Client: The target is bacterial large ribosomal subunit protein bL17: MRHRKAGRKLNRTTSHRLMMLRNMVTSLFEHERIETTEAKAKELRSLAERLVTLGKRGDLHARRQALKVINSKKVVQKLFNEIAPRFAKKNGGYTHILKTRTRPGDGSALAIVELIPAEGEEKRVGEKPTKKKKGAKGGS

The starting minibinder is: QSEEELEEELLAELAEEYEKVIASKSKKLMKKMRKKFKKAKKKYPDSPNITLLIMMFEYKVAELQ

Structure prediction before any mutation:
Amino acid sequence: MRHRKAGRKLNRTTSHRLMMLRNMVTSLFEHERIETTEAKAKELRSLAERLVTLGKRGDLHARRQALKVINSKKVVQKLFNEIAPRFAKKNGGYTHILKTRTRPGDGSALAIVELIPAEGEEKRVGEKPTKKKKGAKGGS
Amino acid sequence: QSEEELEEELLAELAEEYEKVIASKSKKLMKKMRKKFKKAKKKYPDSPNITLLIMMFEYKVAELQ
């Protein structure tokens, strides 16, 4: 018996995994929340945090680098114009991984990855029901 | 020679090697790895996958400080 080679068909596995990571980070920035396995969530965090850092730099080089990775020009614009400014005063920690549960079928540990909202607590407990828009820096 | 196959082989090598380098926590090996990434980026400047690997590597290097 000759021993068999392993991994010879793995040449495309790396490209496929990285393509999936690019799609996941694009979805994360578009929807600000994504569900995946815990293992993928940790890889996604590494990429997402780096991309937010590029967005905070905001220069042309950073934007070009982001466009190579994120498949959507619209999402890159959101990253640079909306998401990154949210974290201007924060140094790292732009995402949160929430372990949820184990998938019953295959036992995978699931997690939600979210972008940390800025000062996202928009409602204060109080007697004033605020329908008014306060334009500190929001909106139109 | 197939450029697609050569790029994929380099990508797989870089992906495997950078994880070992990060696990070693050796600043010396990280510096060498960064030079390897720089050569790979020069050879394939428009590769989204090499760009992505570099981003992940630099994040992990910064995390170790």
């Amino acid at each position: 018996m000759r021993h068999r080679k392993a991994g010879r068909k793995l040449n495309r596995t790396t490209s496929h995994r990285l393509m999936m990571l690019r799609n996941m980070v694009t979805s994360l920035f578009e929807h600000e929340r994504i569900e995946t396995t815990e293992a993928k969530a940790k890889e996604l965090r590494s990429l997402a945090e780096r991309l937010v850092t590029l967005g905070k730099r905001g220069d042309l080089h950073a934007r070009r680098q982001a466009l190579k990775v994120i498949n959507s020009k619209k999402v890159v614009q959101k990253l640079f114009n909306e998401i990154a400014p949210r974290f201007a005063k924060k140094n790292g920690g732009y995402t949160h991984i929430l372990k949820t549960r184990t998938r019953p079928g295959d036992g995978s540990a699931l997690a939600i990855v979210e972008l940390i909202p800025a000062e996202g607590e928009e409602k204060r407990v109080g007697e004033k029901p605020t329908k008014k828009k306060k334009g500190a820096k929001g909106g139109s | 020679q197939s450029e697609e196959e050569l790029e994929e082989e380099l990508l797989a090598e870089l992906a495997e090697e950078y994880e070992k380098v990060i696990a070693s926590k050796s600043k010396k090996l990280m510096k060498k790895m960064r030079k390897k990434f720089k050569k790979a980026k020069k050879k394939y400047p428009d590769s989204p996958n090499i760009t992505l690997l570099i981003m992940m590597f630099e994040y992990k290097v910064a995390e170790l400080q």

Consultant: All structures and binding effects here are computational predictions, not experimental measurements.

Client: Gain, loss or no change from leucine in place of binder Ile50, alanine in place of Thr51 and phenylalanine in place of Tyr59?

Consultant: A large predicted gain, making this mutant the reference for further mutations. Binder residue 59 moves from target Ser46 and Glu49 to Arg50 and Leu54, residue 51 keeps target Lys68 but leaves Val69, and residue 50 still makes no lasting contact. Binder Asn49 gains hydrogen bonds to the target backbone. No single mutation can take the credit.

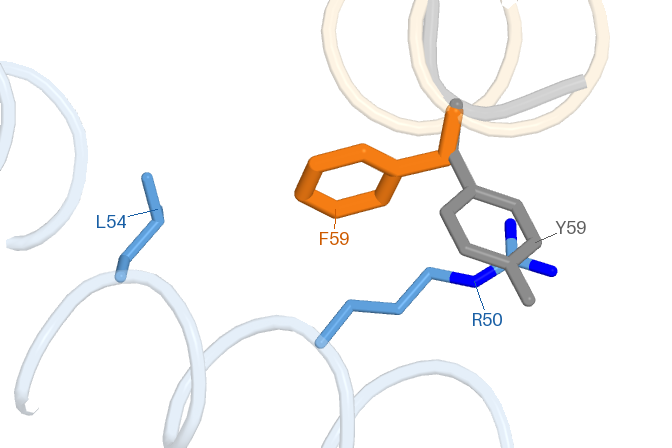
Phenylalanine (orange) in place of binder Tyr59 (gray, overlaid on the new pose), with target Arg50 and Leu54 (blue). In every panel, a dashed line is a polar contact in that particular model; a bond that most other predictions lack is treated as absent in the text.

Client: Would you expect alanine in place of Glu5, serine in place of Pro48 and histidine in place of Asn49 to help the binder engage?

Consultant: No, they should greatly hinder engagement. Binder His49 rests against target Ser15 and Met19 without asparagine's hydrogen bonds to their backbone, which may contribute to the loss.

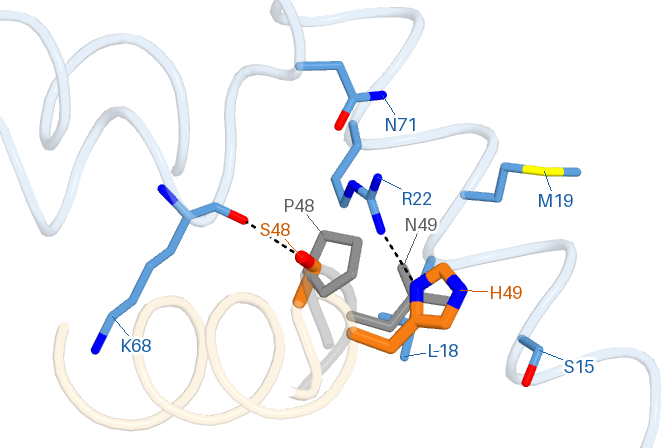
Histidine and serine in place of binder Asn49 and Pro48, with target Ser15, Met19 and Arg22.

Client: Does phenylalanine in place of Leu52 reduce the binder's affinity?

Consultant: Yes, predicted affinity falls sharply. The ring keeps leucine's target neighbours and adds Leu21, but binder Glu8 and Asn49 lose their bonds to the target backbone. Its bulk probably disturbs the surrounding fit.

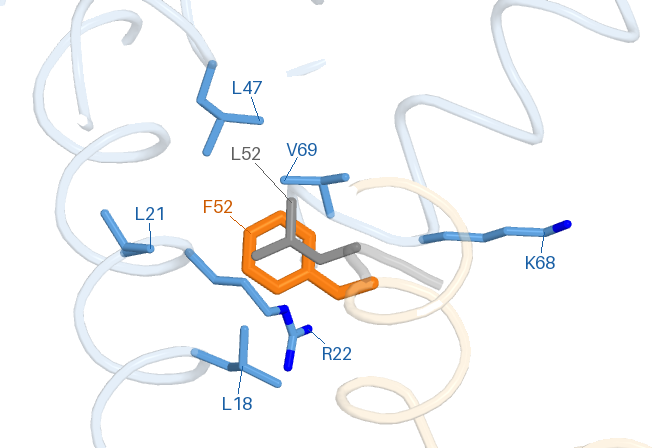
Phenylalanine in place of binder Leu52, with target Leu18, Leu21, Arg22, Leu47 and Val69.

Client: Gain, loss or no change from glutamate in place of binder Ala23, isoleucine in place of Leu52 and tyrosine in place of Phe59?

Consultant: Essentially no predicted change, so the reference stays. Although the pose shifts, isoleucine touches the same target residues as the equally sized leucine. Tyrosine returns to target Ser46 and Glu49, and binder position 23 stays outside the interface.

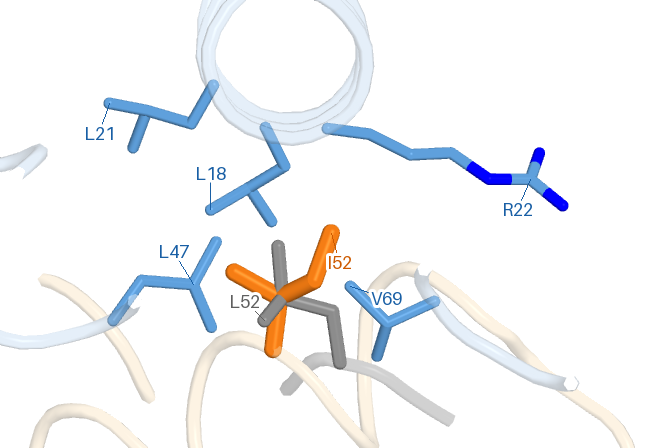
Isoleucine in place of binder Leu52, with target Leu18, Arg22, Leu47 and Val69.

Client: Would you expect tryptophan in place of binder Glu8 to help?

Consultant: No, it should severely hinder engagement. Glutamate lies against target Arg12 and hydrogen-bonds to Ser15. A bulky, uncharged ring may not suit that polar site, but this mutant cannot be placed reliably.

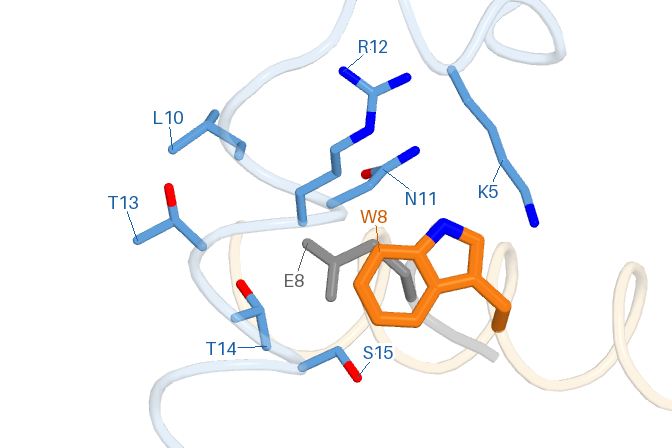
Tryptophan in place of binder Glu8, with target Asn11, Arg12 and Ser15.

Client: Does aspartate in place of binder Glu8 reduce affinity?

Consultant: No, predicted affinity seems steady, and the reference stands. The shorter acid reaches less of the target but still touches Asn11 and hydrogen-bonds to Ser15, which apparently suffices.

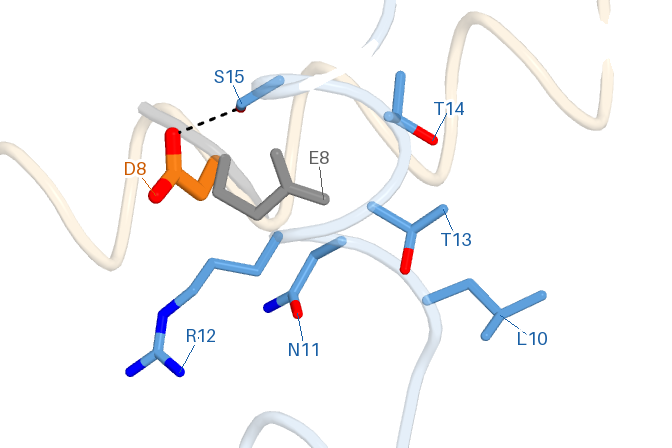
Aspartate in place of binder Glu8, with target Asn11 and Ser15.

Client: Gain, loss or no change from glutamine in place of binder Leu11?

Consultant: No appreciable change is predicted, so leucine stays. Polar glutamine only grazes target Ser15 and Leu18, where leucine was packed, and binder Glu8 loses its bonds to that serine. New contacts, including binder Leu53 against target Leu18, may compensate.

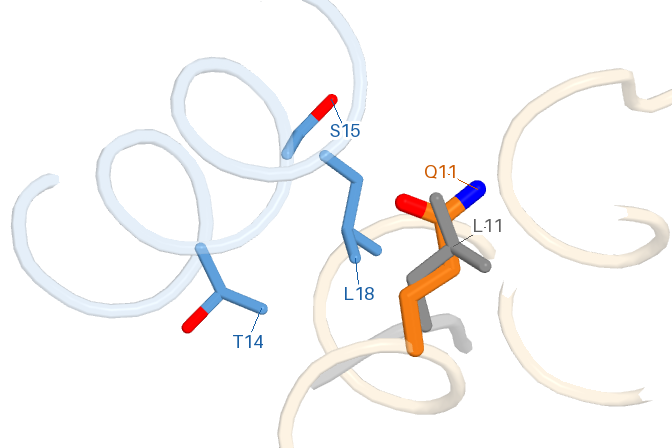
Glutamine in place of binder Leu11, with target Thr14, Ser15 and Leu18.

Client: Would you expect alanine in place of binder Leu52 to help?

Consultant: Yes, it should help, and this becomes the reference. Alanine gives up target Leu18 but keeps Arg22, Leu47 and Val69. Binder Leu53 now meets target Leu18, and binder Met55 reaches target Leu47. A smaller side chain plausibly lets the helix settle better.

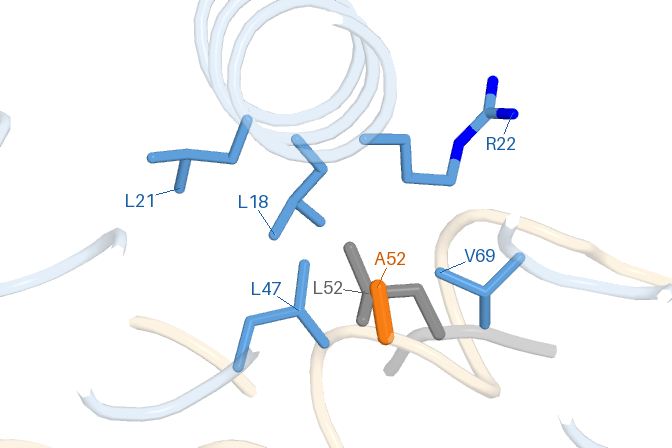
Alanine in place of binder Leu52, with target Arg22, Leu47 and Val69.

Client: Does the binder lose affinity with phenylalanine in place of both Ala52 and Met55, and isoleucine in place of Phe59?

Consultant: Yes, computed affinity drops steeply. The pose shifts, binder residue 55 loses target Gln65, and residue 59 leaves target Ser46 and Glu49, its partners in the current reference. Crowding at binder position 52 is a likely contributor, since phenylalanine alone was harmful there.

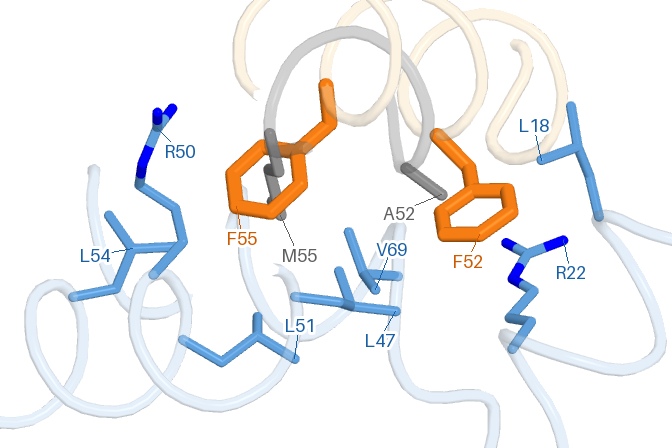
Phenylalanine in place of binder Met55 and Ala52, with target Leu18, Leu47, Leu54 and Val69.

Client: Gain, loss or no change from phenylalanine in place of binder Leu11, methionine in place of Ala52 and isoleucine in place of Phe59?

Consultant: A predicted loss. Methionine adds target Leu18 and Leu21, but the pose shifts and binder Glu8 loses its packing against target Arg12. Crowding again fits, though the mutations' effects cannot be separated.

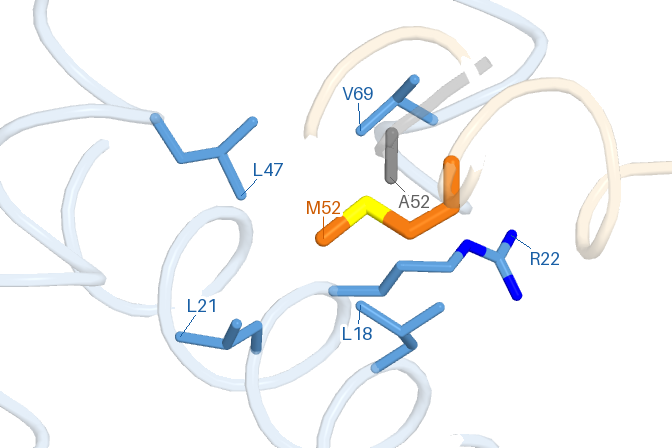
Methionine in place of binder Ala52, with target Leu18, Leu21 and Leu47.

Client: Would you expect aspartate in place of binder Lys41, asparagine in place of Ser47 and lysine in place of Pro48 to help?

Consultant: Yes, they should help, and all three enter the reference. Binder Lys41 only brushed target Gln65, whereas aspartate forms a salt bridge with target Lys68. Binder Lys48 keeps proline's contact with target Arg22, adds Lys68 and hydrogen-bonds to Asn71. Binder residue 47 still has no stable partner. Charge pairing and longer reach may both contribute.

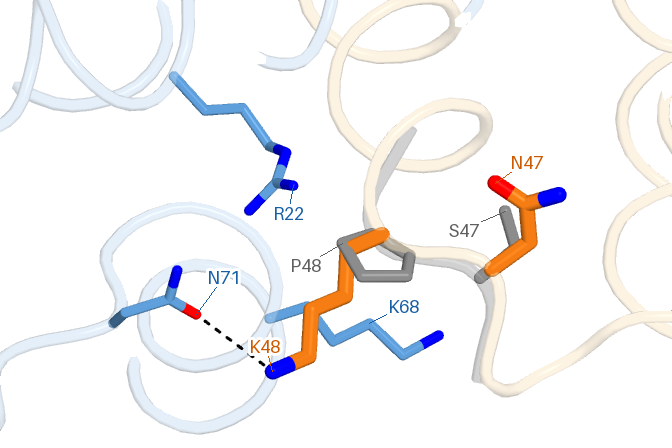
Lysine and asparagine in place of binder Pro48 and Ser47, with target Arg22, Lys68 and Asn71.

Client: Do glutamine in place of binder Glu4, tyrosine in place of Glu8 and tryptophan in place of Lys48 reduce affinity?

Consultant: Yes, predicted affinity decreases greatly. Aromatic rings replace side chains that hydrogen-bonded to target Ser15 and Asn71, but without a trustworthy pose the cause is uncertain.

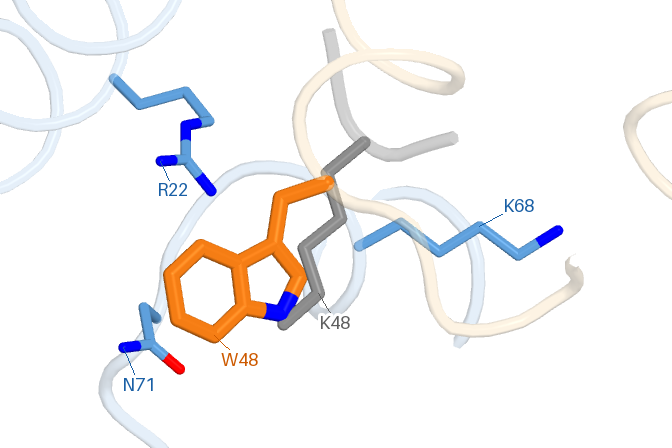
Tryptophan in place of binder Lys48, with target Arg22, Lys68 and Asn71.

Client: Gain, loss or no change from proline in place of binder Ala12, tryptophan in place of Ala15 and tyrosine in place of Ala51?

Consultant: A loss is predicted. All three touch more of the target than the alanines did, with tryptophan reaching Glu43 and tyrosine bonding to Gln65. However, binder Glu5 and Glu8 lose contacts, and proline may strain the binder's first helix.

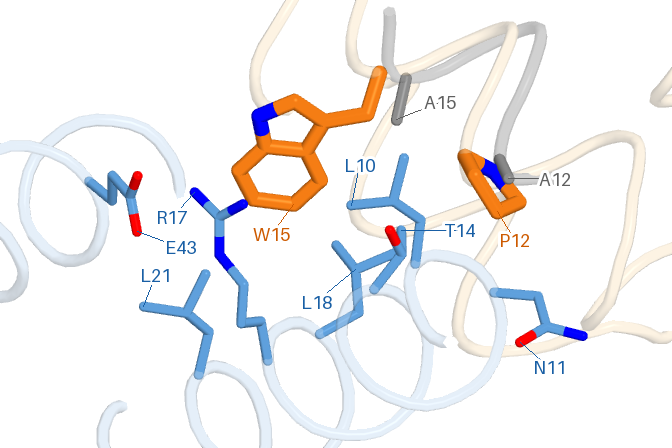
Tryptophan and proline in place of binder Ala15 and Ala12, with target Asn11, Thr14, Arg17 and Glu43.

Client: Would you expect alanine in place of binder Glu8, aspartate in place of Lys48 and lysine in place of Phe59 to help?

Consultant: No, they should strongly hinder engagement. No dependable pose emerges to explain it. Alanine cannot make glutamate's side-chain hydrogen bonds, aspartate lacks lysine's reach, and the ring against target Ser46 and Glu49 is gone; any of these could matter.

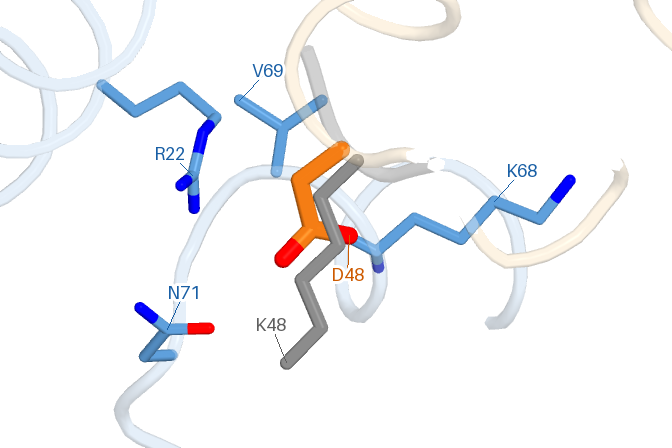
Aspartate in place of binder Lys48, overlaid on the reference pose, with target Arg22, Lys68 and Asn71.

Client: Do isoleucine in place of binder Glu5, alanine in place of Leu11 and leucine in place of Asn49 reduce affinity?

Consultant: Yes, modelled affinity is far lower. Leucine cannot reproduce asparagine's hydrogen bonds to target Ser15, Met19 and Arg22. That is only a possible cause, as this mutant's placement is unreliable.

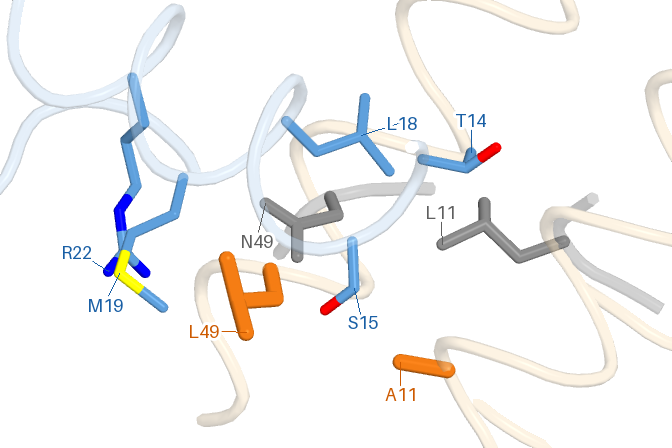
Leucine and alanine in place of binder Asn49 and Leu11, with target Ser15, Leu18, Met19 and Arg22.

Client: Gain, loss or no change from serine in place of binder Glu4, methionine in place of Glu5 and phenylalanine in place of Leu11?

Consultant: A large predicted loss. Phenylalanine keeps leucine's partners, while methionine loses target Leu10 and binder Leu53 leaves target Leu18. These modest changes hardly explain the drop, though removing acids near target Arg8 and Arg12 might weaken electrostatic attraction.

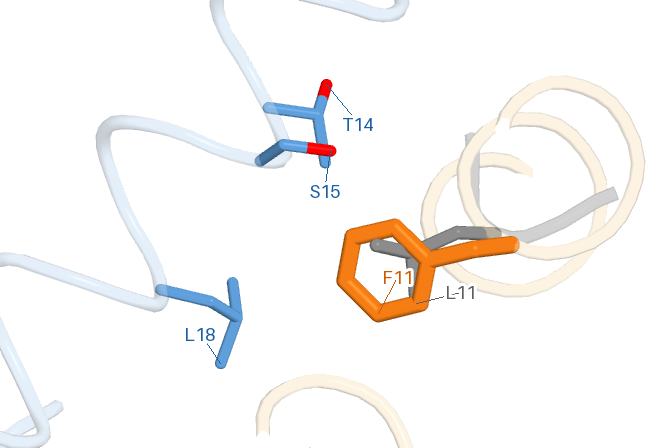
Phenylalanine in place of binder Leu11, with target Thr14, Ser15 and Leu18.

Client: Which design is best overall?

Consultant: The current reference, predicted to bind far better than the start, with a confidently modelled interface. It carries Asp41, Asn47, Lys48, Leu50, Ala51, Ala52 and Phe59: QSEEELEEELLAELAEEYEKVIASKSKKLMKKMRKKFKKADKKYPDNKNLAALIMMFEFKVAELQ

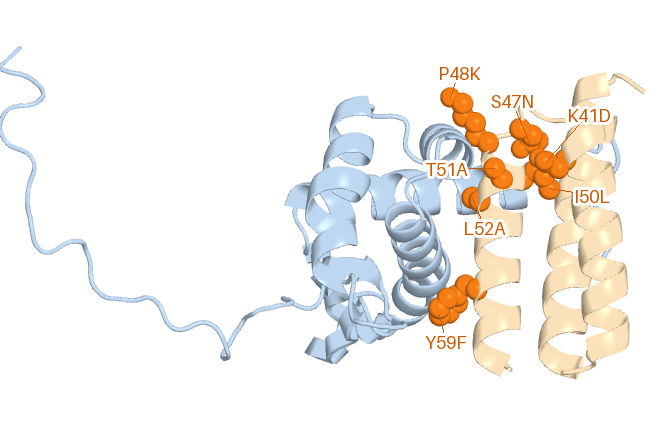
The final complex, with the target pale blue, the binder pale orange and side chains that differ from the start as orange spheres.

Client: What does this target want from a binder?

Consultant: The predictions favor a third helix with small Ala52 against target Arg22 and Leu47, and flexible, hydrophobic Met55 and Met56 against the target's leucine-rich helices. Binder Phe59 adds packing, and tyrosine there appears tolerable.

Around that core, they favor polar partners: binder Asn49 bonding to the target backbone, an acid at binder position 8 near target Ser15, binder Asp41 pairing with target Lys68, and binder Lys48 reaching target Asn71. Support for positions 41, 48, 49 and 59 comes from combined mutations, and for Met56 from contacts alone.

They disfavor aromatic bulk at binder positions 8 and 52 and, less certainly, replacing Asn49 or stripping acids from the binder's first helix. Extra contacts from larger side chains do not by themselves improve predicted binding.